Swapping side chains on a minibinder for an HMG box protein

The target, an HMG box domain-containing protein from Allomyces macrogynus: MPKAKSETATKRVRKEKAEKKPRAKKDPNKPKRPMTAFFIFSGEFRDQVKAQNPGATVGTVAKILGERWRNMGEAEKAPYALKVEQDKKRYETELAIYEANKSADAAQAEDAEEEDE

The starting binder, 66 residues long: DSEFRRLMRRFIRLLENNPEDFEPAIDILIYIMDKYKNAKSREEKREALEEFEDAIEYFEDKFDDQ

A model of the two together, with the target as the first chain:
Amino acid sequence: MPKAKSETATKRVRKEKAEKKPRAKKDPNKPKRPMTAFFIFSGEFRDQVKAQNPGATVGTVAKILGERWRNMGEAEKAPYALKVEQDKKRYETELAIYEANKSADAAQAEDAEEEDE
Amino acid sequence: DSEFRRLMRRFIRLLENNPEDFEPAIDILIYIMDKYKNAKSREEKREALEEFEDAIEYFEDKFDDQ
Repeated sequence: MPKAKSETATKRVRKEKAEKKPRAKKDPNKPKRPMTAFFIFSGEFRDQVKAQNPGATVGTVAKILGERWRNMGEAEKAPYALKVEQDKKRYETELAIYEANKSADAAQAEDAEEEDE
Repeated sequence: DSEFRRLMRRFIRLLENNPEDFEPAIDILIYIMDKYKNAKSREEKREALEEFEDAIEYFEDKFDDQ
């Protein structure tokens, strides 16, 4: 009579891990979003600021970069703004293609009917 | 302020999970905090929040490819 052990197995319904949302999964076809102008600027000058301020913390370096950017004139910022605008156009184009392909895939899935054999 | 704090928490959690890109993320964080706190108009605050959300999405997408 091996039924004495099945009692302990039937009380395990309290825990559920039902979040099968693909939050950790990403769609490799999804286009990458545009960079910001400050991001491009800071990446170019971070090493220089670190060299000029030996031993500075990452936060201190970031504050220096932010202050320099804030004090820059529009002419000095223009190259970075241009790169951002070009990247936004790239992103918008890729996103439109991605959304179109996604809609086409959904339409094909509806036509294919979910039949197992 | 609520939206800014929610975006901040989302960004910090992202950094905790992906310490290798710590420096560029901190650069952007400090810049956006300063821009948002110093904003003088609703439009300037909105621009700072949009830039923050764009930065968060950039790093989320970058880290999701790993």

The site spanned a lysine- and proline-rich target loop, roughly K26 to T36, and the helices from target F38 to R70. Every structure here, and every gain, loss or tie, was computed rather than measured. Each design was compared with the best so far, the incumbent. Residues are the binder's unless marked as the target's.

1. E23→Q + D27→R replaced two acids in helix 2 of the starting binder, which had no reliable docking position. Here the swaps lowered predicted binding. The variant found no reliable position either, though losing negative charge plausibly suited this basic target poorly.

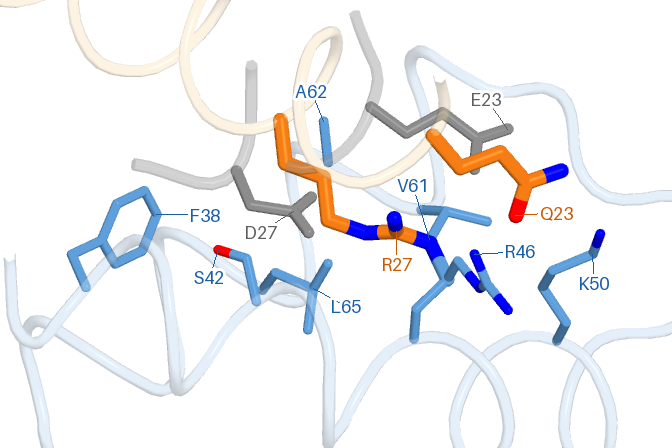
E23→Q + D27→R near target S42, R46 and K50, with old side chains gray, new ones orange and target residues blue. Here and below, any dashes link polar atoms that lie close in one sampled model; the discussion ignores those that don't recur across predictions.

2. P24→R replaced a helix 2 proline in the same unsettled binder. Once it was in place, the model bound more tightly, and this became the incumbent. R24 lay against target F39 and hydrogen-bonded to its backbone, probably supplying an anchor that proline could not.

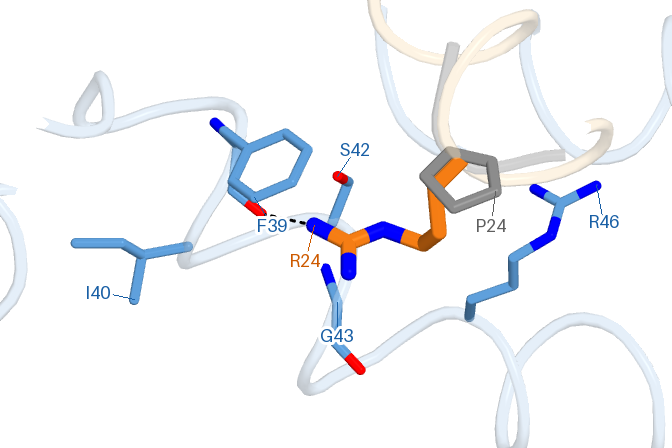
P24→R with target F39, S42 and G43.

3. N17→W + I26→S changed a helix 1 residue with no lasting target contact and a helix 2 residue resting on target V58. Predicted affinity stayed about level, and the incumbent remained. W17 found no partner and S26 only grazed target V58 and A62, suggesting that the isoleucine's packing was dispensable.

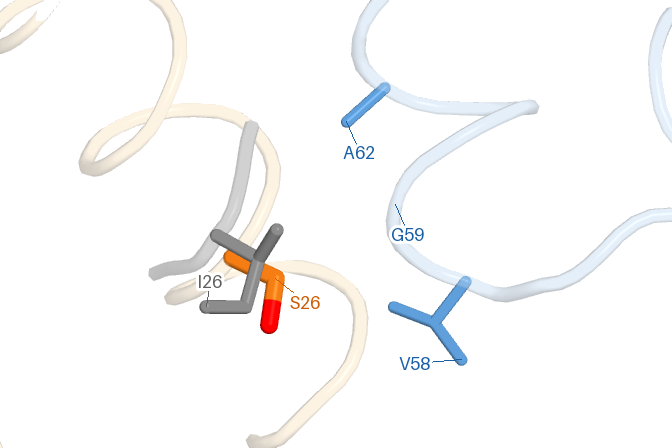
I26→S with target V58, G59 and A62.

4. E60→A + D64→S removed two helix 3 acids, the first clear of the target and the second brushing target R23 and K26. The change seemed to do little to predicted binding and was not kept. Neither new residue held a contact, and there had been little to lose.

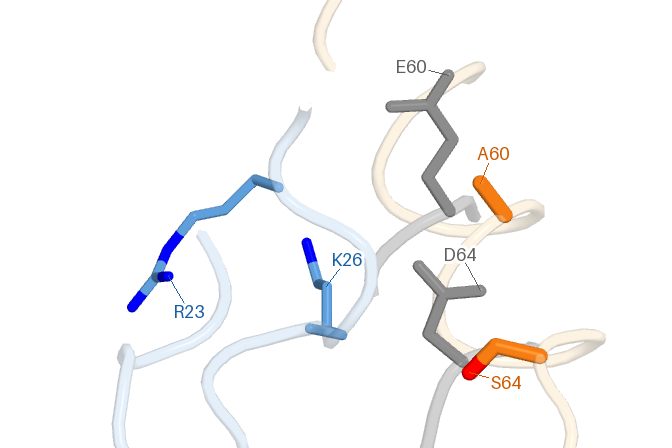
E60→A + D64→S with target R23 and K26.

5. N38→R + D61→S + D65→N altered a light touch on target R70, a salt bridge to target K26, and glancing contacts with target P28 and K32, respectively. Predicted binding went up, and all three were kept. S61 hydrogen-bonded to the backbone of target R33 and joined N65 against target K32, while R38 leaned on target R70 despite their like charges. A closer fit along the loop may have helped, but this design could not apportion credit.

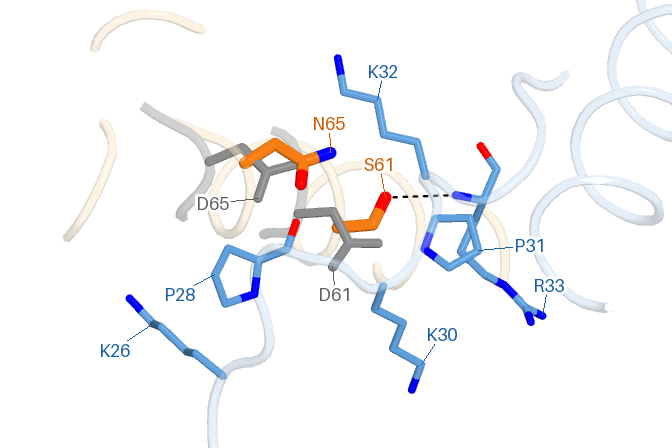
D61→S + D65→N with target K26, K32 and R33.

6. Y31→R replaced a helix 2 tyrosine nestled against target F38 and W69. Here the swap sharply lowered predicted binding and was rejected. The binder no longer docked reliably, probably because a flexible, charged side chain was a poor substitute for a ring in this aromatic patch.

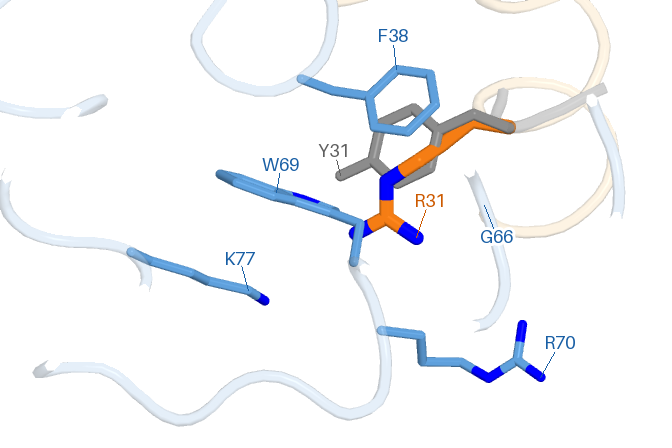
Y31→R, overlaid on the incumbent's pose, with target F38 and W69.

7. E23→Y + I26→Q + N65→E changed a glutamate paired with target R46 and K50, along with residues resting on target V58 and K32. With these in place, the model bound more loosely, so the incumbent stayed. Y23 kept the packing but lost both salt bridges, which likely outweighed a new one between E65 and target K32. Q26 still reached target V58.

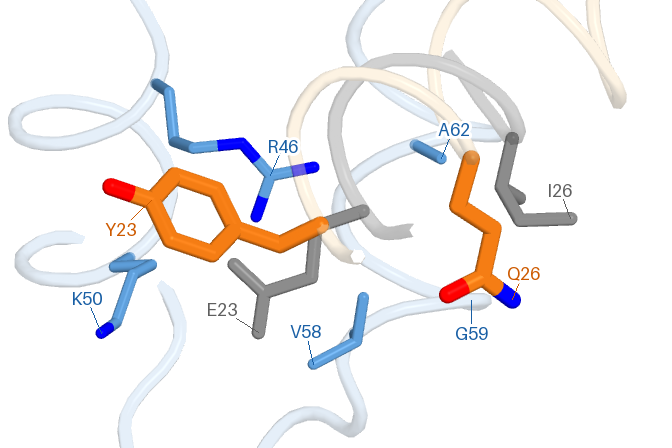
E23→Y + I26→Q with target R46, K50 and V58.

8. D34→Y + Y58→G replaced helix 2's salt bridge partner for target R70 and a helix 3 ring lying across target R33, M35 and F39. The pair seemed to hurt predicted binding and was dropped. Y34 packed and hydrogen-bonded with target R70, while R38 lost touch with it and G58 only skimmed target R33. Losing the ring or the charge pair could each have been costly.

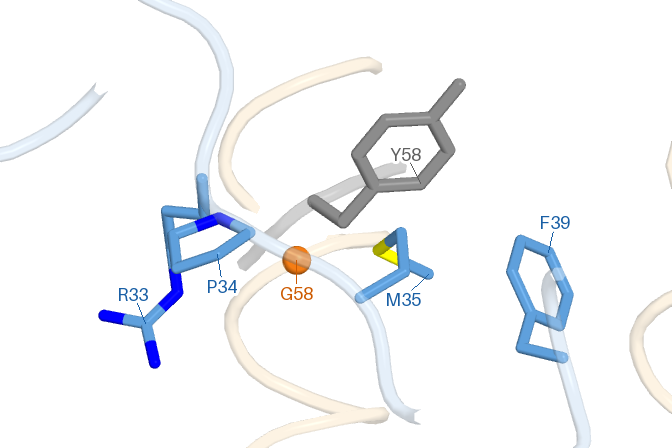
Y58→G with target R33, M35 and F39.

9. E16→R + E57→L changed a helix 1 residue away from the interface and a helix 3 glutamate that packed and formed a salt bridge with target R33. Predicted affinity rose, making this the incumbent. R16 held no contact, and L57 kept the packing without the bridge. Leucine may have suited the arginine's hydrocarbon stem, though neither swap was tested alone.

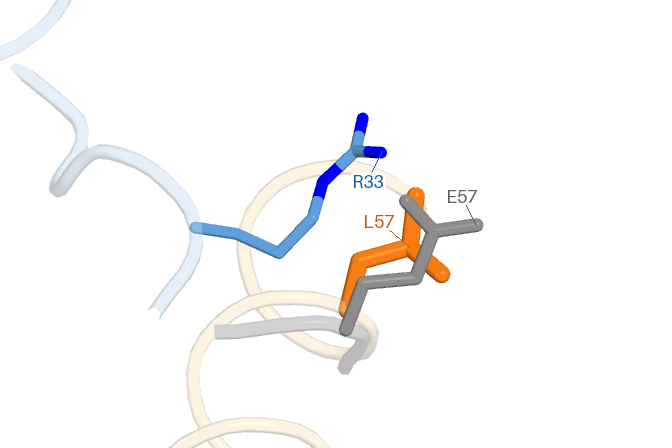
E57→L with target R33.

10. N18→R changed a loop residue with no lasting target contact. Predicted binding went down, and the swap was discarded. R18 came near target K26, while D27 lost a hydrogen bond to target S42 and I28 slipped off target F38. Repulsion between the positive charges may have nudged the binder.

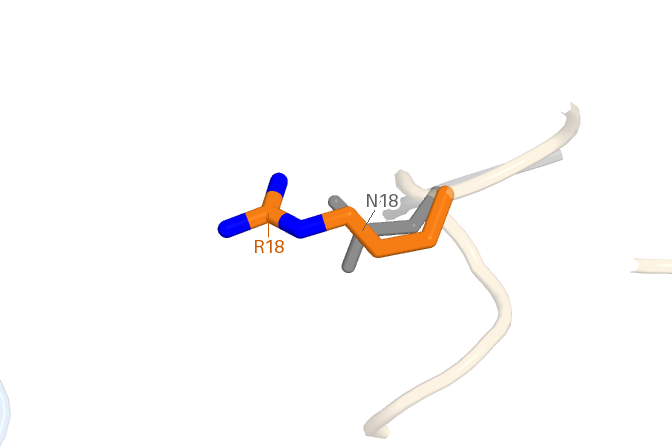
N18→R, with no target residue close enough to draw.

11. Y31→F + R38→L removed the hydroxyl that hydrogen-bonded to target W69 and the arginine lying against target R70. Here the swaps lowered predicted binding, and neither was kept. F31 still packed on target F38 and W69 without the bond, and L38 hardly reached target R70. Either loss might explain the drop, which came despite a new salt bridge from D34 to target K63.

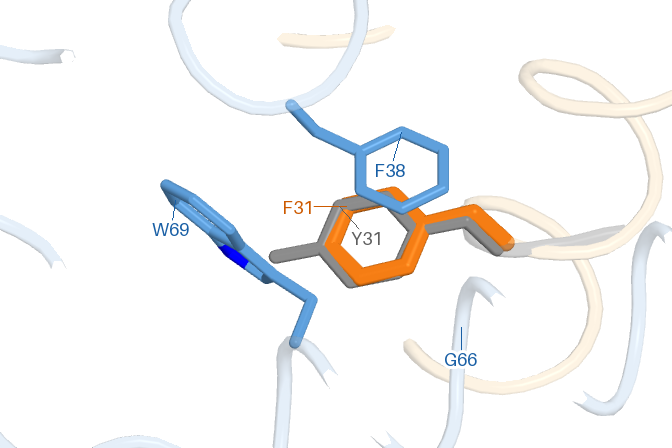
Y31→F with target F38 and W69.

12. I28→A + L57→Q + D64→Y changed residues that sat against target F38 and F39, leaned on target R33, and skimmed the target loop, respectively. Once they were in, the model bound far more loosely, and the incumbent stood. A28 retained only target F39, Q57 just grazed target K32, and Y64 held nothing. The binder shifted, breaking the hydrogen bonds of Y31 and S61, perhaps for want of hydrophobic support.

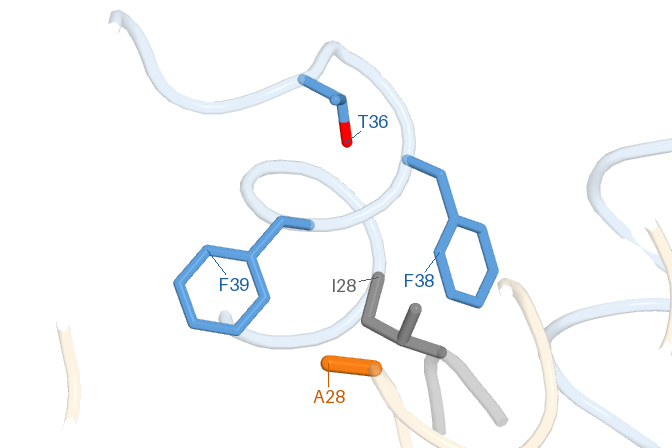
I28→A with target T36, F38 and F39.

13. R38→Q + A55→Y + F59→L changed the arginine beside target R70 and two helix 3 residues, one brushing target T36 and one packed against target F39. The result was much lower predicted affinity, and the set was rejected. Y55 gained contacts with target T36 and F39, including a hydrogen bond to the threonine. But L59 lost its contact, Q38 scarcely reached target R70, and D27 released target S42, which together probably cost more.

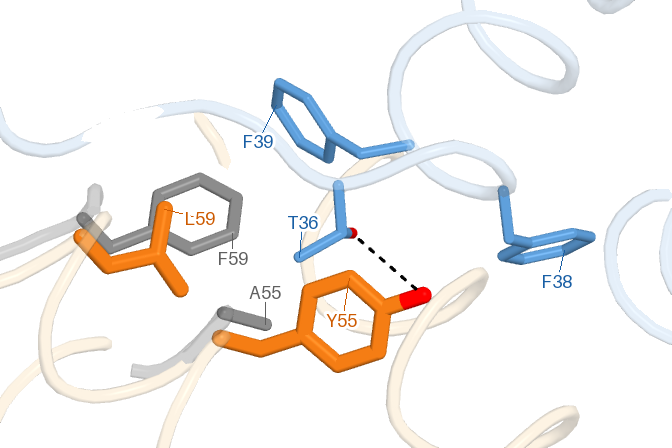
A55→Y + F59→L with target T36, F38 and F39.

14. Y31→M + K62→R replaced the tyrosine against target F38 and W69 and a helix 3 lysine grazing target K32. The change seemed to hurt predicted binding badly and was dropped. M31 kept target F38 but lost target W69, while R62 made only faint contacts. The missing ring was the likelier cause, in line with design 6.

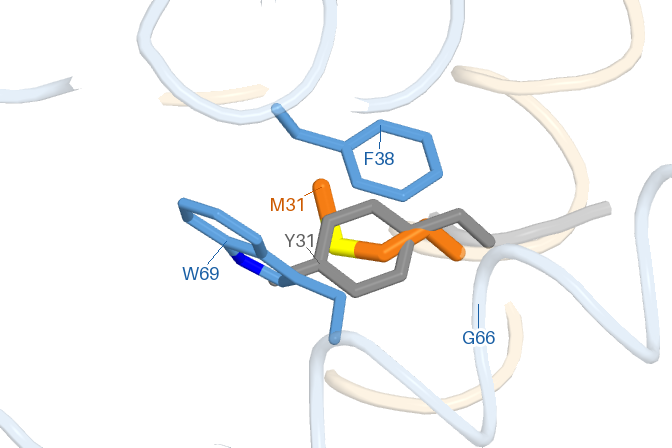
Y31→M with target F38 and W69.

15. F22→W + R24→E + I30→V changed helix 2 residues that brushed target V58, hydrogen-bonded to target F39 and S42, and packed against target A62 and K63, respectively. Predicted binding fell steeply, leaving the incumbent in place. W22 packed on target V58, and V30 kept its neighbors. E24 gave up both hydrogen bonds and paired with target R46, while E23 lost its bonds to that arginine and D27 its bond to target S42. The added acid may have disrupted this network by competing for a partner.

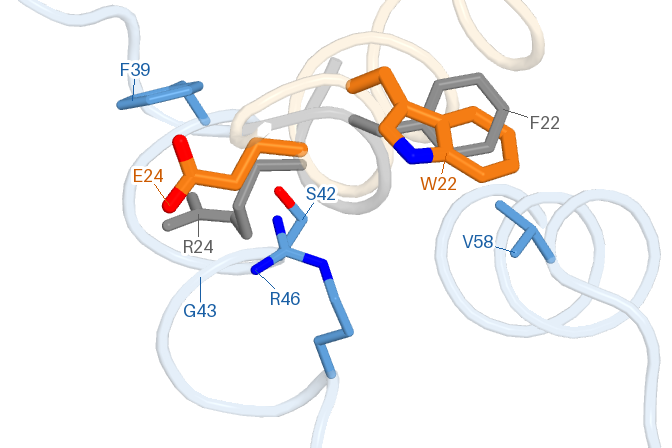
F22→W + R24→E with target F39, S42, R46 and V58.

16. A55→S added a hydroxyl to the helix 3 residue just touching target T36. Here the swap raised predicted binding and gave a new incumbent. S55 touched target T36 just as lightly, so the contacts did not explain the gain.

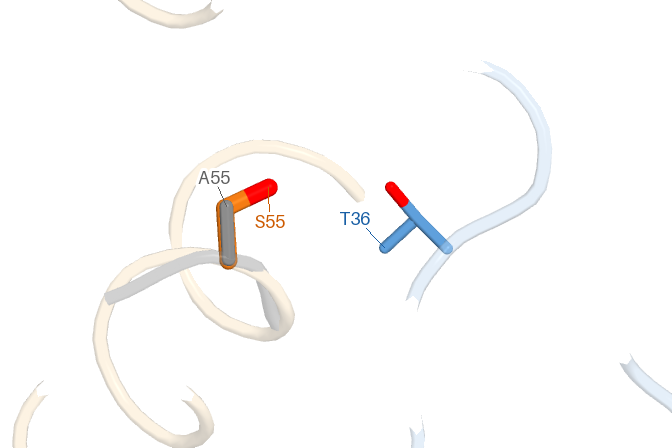
A55→S with target T36.

17. S61→D restored the original aspartate where serine had packed against target K32 and R33 and hydrogen-bonded to the latter's backbone. With it in place, the model bound far more loosely, so serine stayed. D61 only skimmed the loop, and D64 lost its backbone bond to target D27, although D54 gained a salt bridge to target R33. This lone swap suggested that a close fit mattered more here than complementary charge.

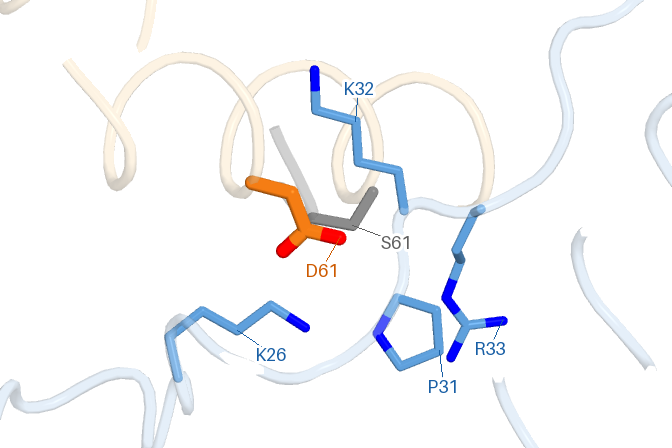
S61→D with target P31, K32 and R33.

The best overall was design 16, carrying E16→R + P24→R + N38→R + A55→S + E57→L + D61→S + D65→N. It had a confidently modelled interface and far better predicted binding than the start.

Its sequence: DSEFRRLMRRFIRLLRNNPEDFERAIDILIYIMDKYKRAKSREEKREALEEFEDSILYFESKFDNQ

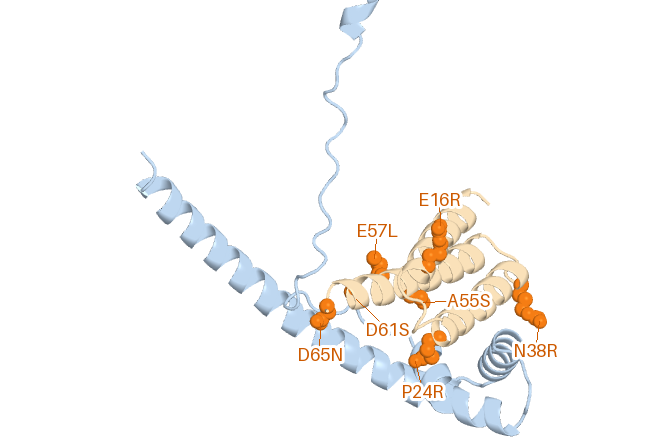
The final complex, with the target pale blue, the binder pale orange and the changed side chains as orange spheres.

The predictions favored an interface carried by helices 2 and 3. Single swaps gave the clearest evidence: arginine at 24 to hydrogen-bond with target F39 and S42, tyrosine at 31 against target F38 and W69, and serine at 61 to meet the backbone of target R33. Serine also beat alanine at 55, for unclear reasons.

Grouped swaps suggested, less firmly, keeping hydrophobic bulk at I28, Y58 and F59 around target M35, F38 and F39, with L57 against target R33 and R38 against target R70. They also favored acids where they paired well: E23 with target R46 and K50, D27 with target R46, and D34 with target R70. Positions 17, 26, 60 and 64 appeared more forgiving.

The models argued against stripping the aromatic contacts, placing arginine at 18 near target K26, or choosing acids simply because the target was basic. The favored design had no acid at 24, 57 or 61, though one could form a salt bridge at each.